Student: What surface does this antibody Fv cover on its target, a DUF2969 domain-containing protein from Enterococcus?

Target: MSKKNKDIEVRIEEEQQKVDGQQVIITKLLIGKKEIGRIVPKDSKKFTLEMNSENTGTVKSVEEGIETIIRQWNLAE

Starting Fv: VH: EVQLVESGGGLIQPGGSLRLSCVVSGFTVSDQLMSWIRQAPGKGLEWVSVITYIGSTLYADSVKGRFTISRDSSQNTLYLQMNSLRAEDTAVYYCARLWNDDGAWGQGTLVTVSS VL: DIQMTQSPSPLSASVGDRVTITCQASQDIDDDLNWYQQKPGKAPKLLIHDASSLQAGVPSRFSGSGSGTDFTFTISSLQPEDIATYYCQQNYKLPYTFGGGTKVEIK

Co-folded model of the target and the binder:
Amino acid sequence: MSKKNKDIEVRIEEEQQKVDGQQVIITKLLIGKKEIGRIVPKDSKKFTLEMNSENTGTVKSVEEGIETIIRQWNLAE
Amino acid sequence: EVQLVESGGGLIQPGGSLRLSCVVSGFTVSDQLMSWIRQAPGKGLEWVSVITYIGSTLYADSVKGRFTISRDSSQNTLYLQMNSLRAEDTAVYYCARLWNDDGAWGQGTLVTVSS
Amino acid sequence: DIQMTQSPSPLSASVGDRVTITCQASQDIDDDLNWYQQKPGKAPKLLIHDASSLQAGVPSRFSGSGSGTDFTFTISSLQPEDIATYYCQQNYKLPYTFGGGTKVEIK
Repeated sequence: MSKKNKDIEVRIEEEQQKVDGQQVIITKLLIGKKEIGRIVPKDSKKFTLEMNSENTGTVKSVEEGIETIIRQWNLAE
Repeated sequence: EVQLVESGGGLIQPGGSLRLSCVVSGFTVSDQLMSWIRQAPGKGLEWVSVITYIGSTLYADSVKGRFTISRDSSQNTLYLQMNSLRAEDTAVYYCARLWNDDGAWGQGTLVTVSS
Repeated sequence: DIQMTQSPSPLSASVGDRVTITCQASQDIDDDLNWYQQKPGKAPKLLIHDASSLQAGVPSRFSGSGSGTDFTFTISSLQPEDIATYYCQQNYKLPYTFGGGTKVEIK
């Protein structure tokens, strides 16, 4: 059985950006002043995850993306 | 197939309340930016409200403090709670997902606010 | 909120005429400007995004141009099926506001 995420204070920020000719809302995850990941809408069905400025996967919802980024962050620490 | 179906419109007296529903199929309502847009009879389109992926909300100044956008992912439904209704709120209300390639609008539900 | 001002409204023209509709934003919105067509009793339909990019399936007689604050929508040769109201909408910044609309009628 895998462990749950640690108790950490993750802040969520939203930012409008133009991505591939489409205005989207990007969801950013931060701890303190450091951005630990972001969730970028790819189309009407998919989001890409970015950590350390690299694409680290695709998810189908922002909620799934948040959980995935937090899990990956915890494992790397 | 994507469908958006608005309901809950009707005739109401000034000061009254109504809740509009938009039942969504073809996608999960919380996976999208969802908007309410209205059109008074014979008038233009007016953006009313949006709810974001994480549930943040934004409202037009004309409805702020009186209208509340919300959603229920278990029912796959977007809502607009309208309180303290005024005659100028009379309009067809549309729910919409706004994408360049794959946007979708409902057919609207009429709200009439009249004595 | 960014105000969008549209003119003329209304507009009457003959089949085959060149129709021009303008839209002015209250601030610089780059090219983040959409054009919608709405026929009576129907929801609006997106024709043009990013000021000049035609949606798939939209006839080539429709075009758009402009950037900054001044935008133009053109129907090069008006057809009977083009009777509708046309709206600009900025999507530069939430809330995405609309122009007042231009009702196009055939004489």

Tutor: Mostly strands, with adjoining loops and the edge of a helix. Nonpolar I25, P41, F47 and V62 lie among polar E14, Q16, K18 and S44. Numbering is sequential along each chain; H: and L: mark the antibody's heavy and light chains, and target residues have no prefix. Every complex here is a computed model, and every binding outcome is a prediction drawn from it.

Student: What does H:Y53→F + H:S56→T do? In CDR-H2, the tyrosine rests against I25, P41, F47 and V62, and the serine hydrogen-bonds to E14.

Tutor: It is predicted to be very harmful. No reliable binding mode emerges, so the lost hydroxyl and the added methyl are both suspects.

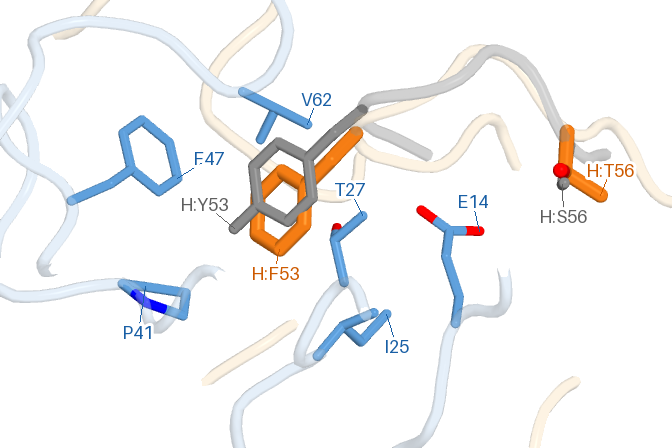
H:Y53→F + H:S56→T near E14, I25, P41, F47 and V62, with old side chains gray, new ones orange and target residues blue. In every panel, a dashed line is a polar contact in that particular model; the discussion ignores those that don't recur across predictions.

Student: And L:Y96→W? This CDR-L3 tyrosine touches Q16 and hydrogen-bonds to it.

Tutor: That is predicted to be helpful, and it becomes the current lead. Tryptophan keeps the bond and also reaches Q23, while H:W99 picks up K42. The broader ring probably covers more surface while still offering a hydrogen-bond donor.

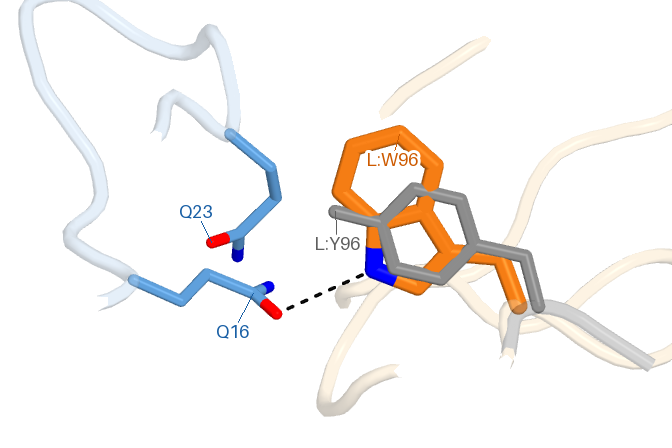
L:Y96→W beside Q16 and Q23.

Student: What about H:D31→N + H:T52→Y? The CDR-H1 aspartate touches S61, and the threonine hydrogen-bonds to E14.

Tutor: The prediction is strongly harmful. Asparagine still meets S61, but tyrosine lies against E14 and I25 without the threonine's bond. CDR-H3 also loses contacts with G21, Q22 and K42, suggesting that the added bulk shifts the fit.

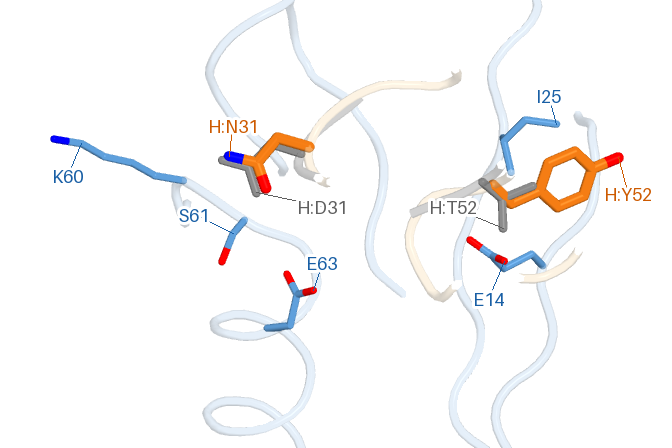
H:D31→N + H:T52→Y with E14, I25 and S61.

Student: Take H:N100→H + L:Y92→H. The CDR-H3 asparagine hydrogen-bonds to G21 and Q22, and the tyrosine's backbone to Q16.

Tutor: Together they are predicted to be harmful. The histidines preserve those bonds, and although H:W99 loses K42, the contacts offer little explanation.

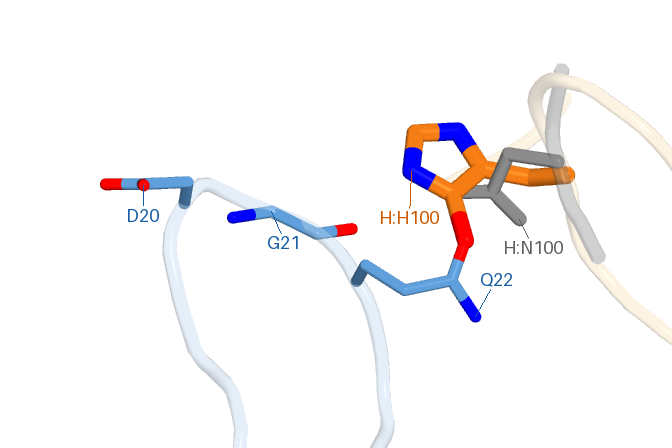
H:N100→H near G21 and Q22.

Student: How does H:D31→Y + L:W96→F fare? The aspartate meets S61, and the tryptophan Q16 and Q23.

Tutor: It is predicted to be severely harmful, leaving the complex uncertain. Phenylalanine cannot hydrogen-bond to Q16, which may matter, but the new tyrosine could equally be responsible.

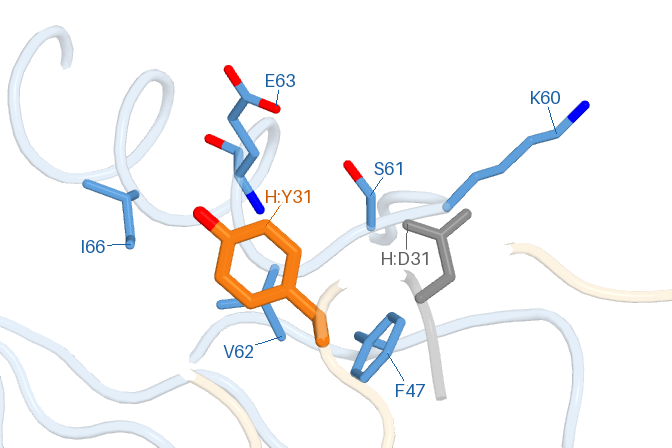
H:D31→Y overlaid on the earlier pose, near F47, S61 and V62.

Student: Consider H:D31→W + H:D102→T. The first aspartate touches S61, and the second hydrogen-bonds to S44.

Tutor: This pair is predicted to be harmful. Tryptophan reaches V62, E63 and I66, but threonine makes no lasting contact. H:Q32 loses its bond to S44 and H:S56 its bond to E14, so the new surface may not repay the lost polar contacts.

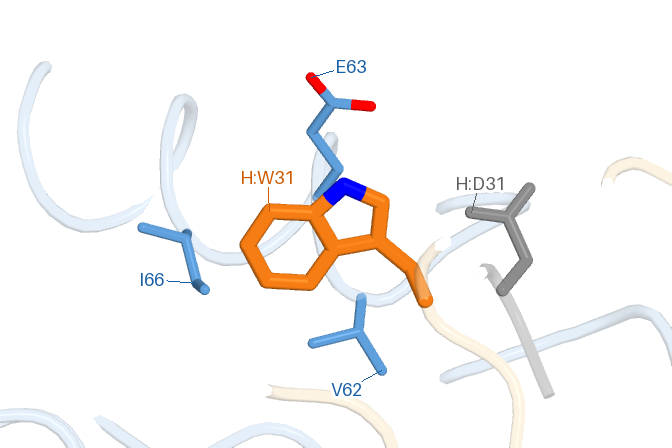
H:D31→W near V62, E63 and I66, with the old binder overlaid on the new pose.

Student: What of H:I54→L alone? The isoleucine sits against I12 and E14.

Tutor: It comes out as harmful in the prediction. Leucine keeps E14 but trades I12 for V62 and I66. Both side chains are nonpolar and equal in size, so isoleucine's branching probably suits the strand better.

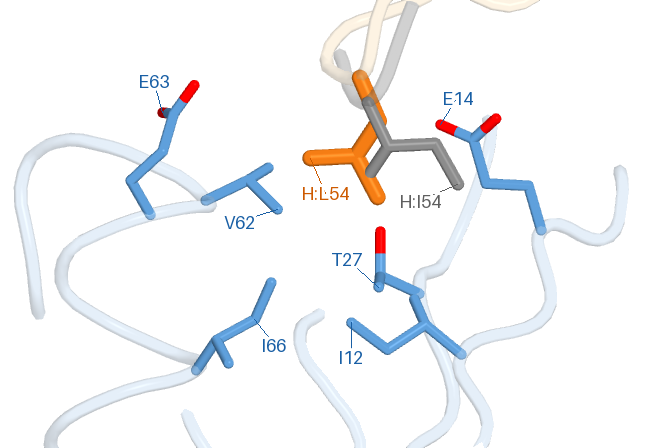
H:I54→L among I12, E14, V62 and I66.

Student: And H:Q32→N + H:N100→P? The glutamine hydrogen-bonds to the S44 backbone, and the asparagine to G21 and Q22.

Tutor: The pair is predicted to be helpful, and both join the current lead. The shorter H:N32 keeps its bond and nestles against S44, while proline contacts D43 and S44. H:R97 also reaches S44, and the CDR-H2 backbone bonds to E14 as H:S56 lets go. Proline may stiffen CDR-H3, though the credit cannot be divided.

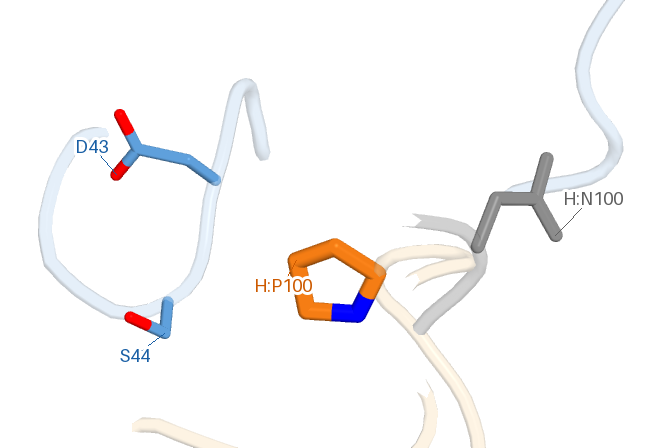
H:N100→P near D43 and S44, with the old binder overlaid on the new pose.

Student: What happens with H:Y53→N + L:Y92→I? The heavy-chain tyrosine covers the nonpolar patch around F47, and the light-chain one bonds to Q16 through its backbone.

Tutor: A very harmful effect is predicted, with no dependable docking. Small, polar asparagine seems a poor cover for that patch, although the isoleucine may contribute.

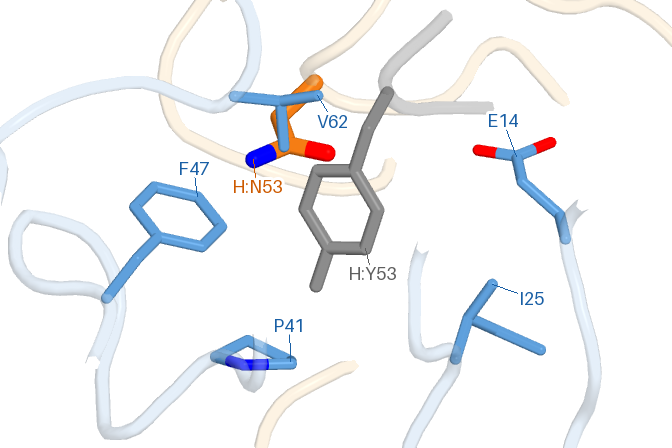
H:Y53→N overlaid on the earlier pose, with I25, P41, F47 and V62.

Student: How about H:W99→T + L:Y92→K? The tryptophan bonds to Q22 and spans V24, P41, K42 and D43; the tyrosine has its backbone bond to Q16.

Tutor: That is predicted to be highly harmful. Lysine keeps the backbone bond, but threonine only grazes S44, and H:N32 loses S44. Removing the large ring is the likelier cause.

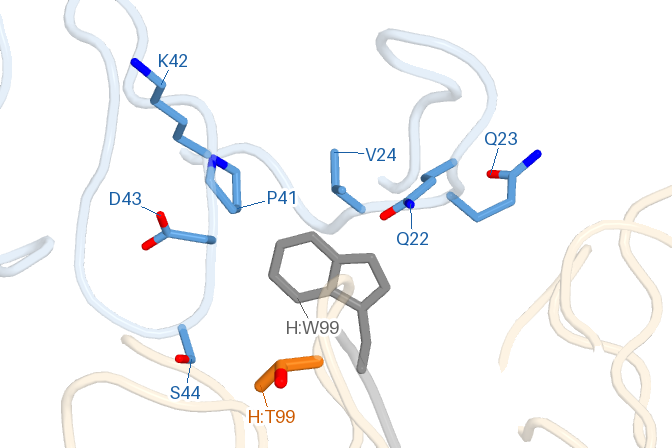
H:W99→T with Q22, V24, P41, K42, D43 and S44.

Student: Suppose we take H:Y53→N + L:L94→V. The tyrosine lies on its nonpolar patch, and the leucine's backbone bonds to Q16.

Tutor: This variant is predicted to be very harmful too, and its placement is unresolved. Asparagine now fares poorly with different partners, casting suspicion on the loss of the tyrosine.

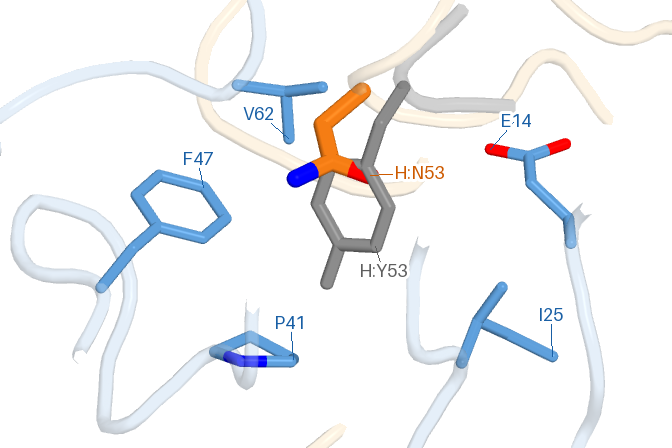
H:Y53→N overlaid on the earlier pose, near E14, I25, P41, F47 and V62.

Student: And H:N32→S + H:Y53→G? The asparagine holds S44, and the tyrosine contacts I25, P41, F47 and V62.

Tutor: The predicted effect is severely harmful, with no trustworthy arrangement of the complex. Serine may fall short of S44, and glycine offers the patch no side chain.

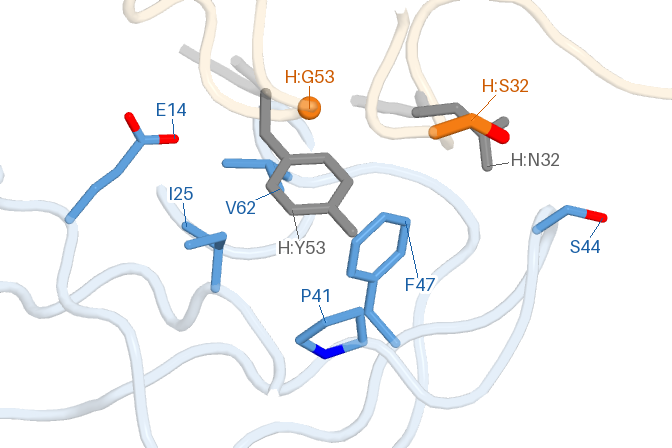
H:N32→S + H:Y53→G overlaid on the earlier pose, with I25, P41, S44, F47 and V62.

Student: What does H:T52→Y do by itself? The threonine touches E14 and hydrogen-bonds to it.

Tutor: Alone, it is predicted to be strongly harmful. The ring meets E14 and I25 without that bond, while H:N32 and H:R97 lose S44. This position apparently needs a small hydroxyl side chain, as the larger one disturbs contacts elsewhere.

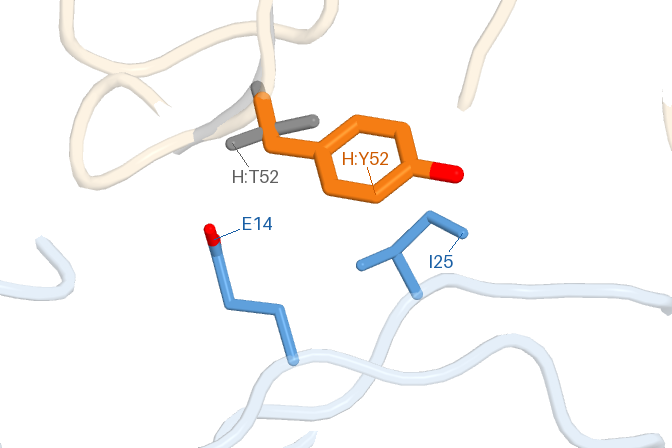
H:T52→Y beside E14 and I25.

Student: And H:Y53→G by itself, replacing the ring that meets I25, P41, F47 and V62?

Tutor: It is predicted to be very harmful, and no convincing complex forms. With nothing else changed, this supports the tyrosine as an anchor, probably because it buries nonpolar surface. Glycine may also loosen the loop.

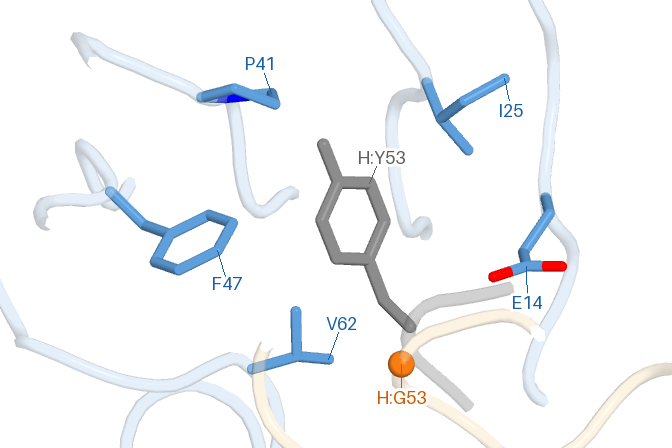
H:Y53→G with I25, P41, F47 and V62.

Student: What about H:L33→F + L:L94→S? The heavy-chain leucine leans on I25, and the light-chain leucine's backbone bonds to Q16.

Tutor: Those replacements are predicted to be highly harmful, and the binding mode becomes uncertain. Phenylalanine might crowd I25, or serine might leave CDR-L3 less supported.

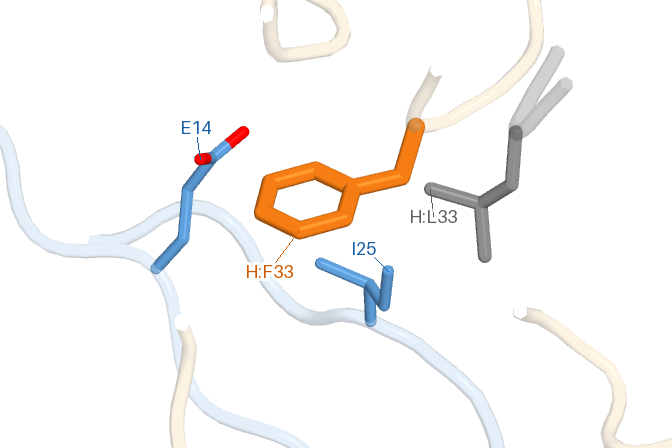
H:L33→F near E14 and I25.

Student: How does H:N32→E fare? The asparagine sits against S44 and bonds to its backbone.

Tutor: The prediction is again very harmful. Glutamate finds no stable contact, H:R97 loses S44, and H:W99 loses Q22 and K42. Both glutamine and asparagine make the backbone bond, so it probably needs an amide donor, which glutamate lacks.

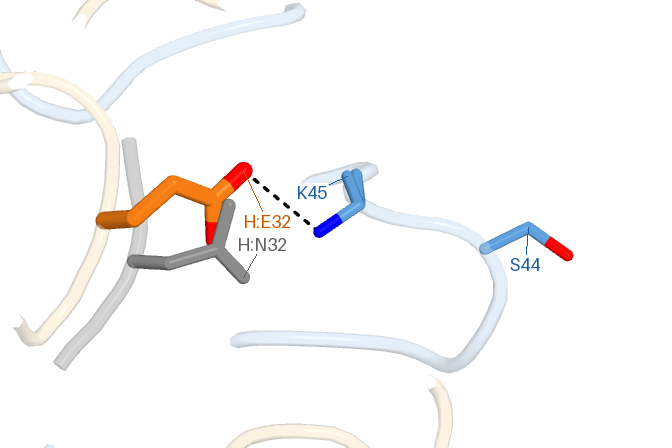
H:N32→E beside S44 and K45.

Student: Consider H:L58→Y + L:D31→S. The CDR-H2 leucine has no consistent target contact, and the CDR-L1 aspartate forms a salt bridge with K18.

Tutor: This is predicted to be helpful, and both enter the current lead. Tyrosine just brushes E14, and serine hydrogen-bonds to K18. H:S56 regains E14 as the CDR-H2 backbone bonds go, H:D31 reaches F47, and H:W99 gains Q16 but loses its Q22 bond. Other aspartates still pair with K18, perhaps making this charge dispensable, but neither replacement is isolated.

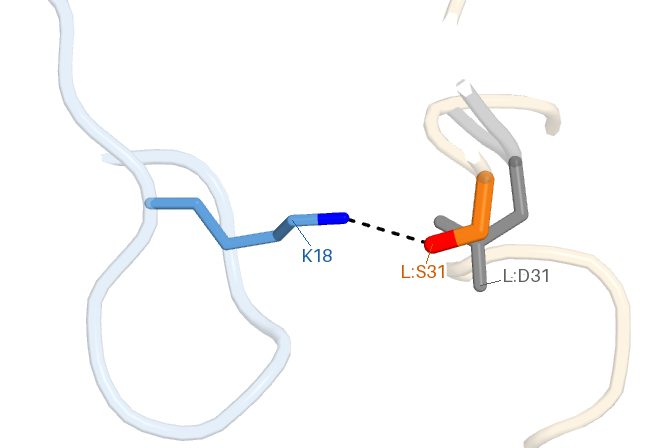
L:D31→S beside K18.

Student: And L:S31→L + L:N91→Q? The serine bonds to K18; the asparagine touches Q23 and bonds to Q16 through its backbone.

Tutor: It is predicted to be strongly harmful. Leucine makes no steady contact, glutamine only skims Q16 and Q23, and H:W99 slips off Q16, Q23 and I25. Losing the polar bonds and lengthening the amide could both spoil the fit.

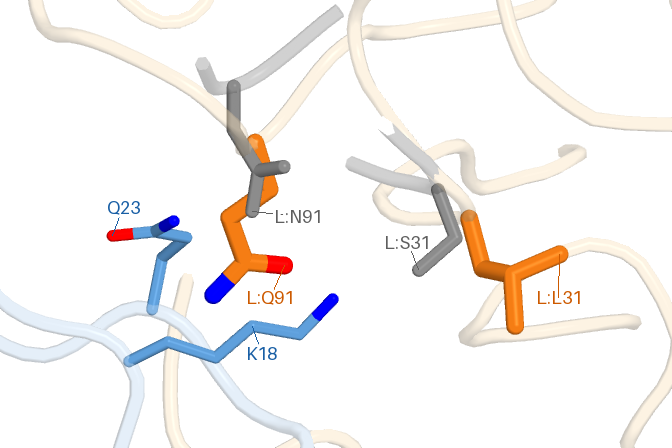
L:S31→L + L:N91→Q with K18 and Q23.

Student: Which design comes out best overall?

Tutor: The current lead, carrying H:Q32→N + H:L58→Y + H:N100→P + L:D31→S + L:Y96→W. It is predicted to bind far better than the start, with a confidently modeled interface.

Final Fv: VH: EVQLVESGGGLIQPGGSLRLSCVVSGFTVSDNLMSWIRQAPGKGLEWVSVITYIGSTYYADSVKGRFTISRDSSQNTLYLQMNSLRAEDTAVYYCARLWPDDGAWGQGTLVTVSS VL: DIQMTQSPSPLSASVGDRVTITCQASQDIDSDLNWYQQKPGKAPKLLIHDASSLQAGVPSRFSGSGSGTDFTFTISSLQPEDIATYYCQQNYKLPWTFGGGTKVEIK

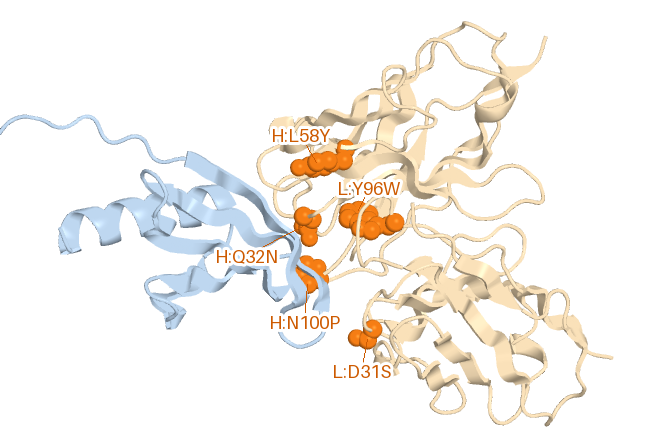
The final complex, with the target pale blue, the binder pale orange and side chains that differ from the start as orange spheres.

Student: So what does this target want from a binder?

Tutor: The predictions favor tyrosine at H:53 over I25, P41, F47 and V62, with leucine at H:33 beside I25 and isoleucine at H:54 against I12. E14 suits small hydroxyls at H:52 and H:56. S44 suits an amide at H:32, backed by H:D101 in the final model. In CDR-H3 they favor tryptophan at H:99 and proline at H:100, together covering Q22 through I25 and P41, though the evidence comes from paired replacements.

On the light chain, K18 is met by aspartates at L:30, L:32 and L:50 and serine at L:31, while L:N91 meets Q16 and Q23. Tryptophan is favored over tyrosine at L:96, although its direct contacts do not persist in the final model.

The clearest things to avoid, by these predictions, are stripping the ring from H:53, adding bulk at H:52, putting glutamate at H:32 and swapping leucine into H:54.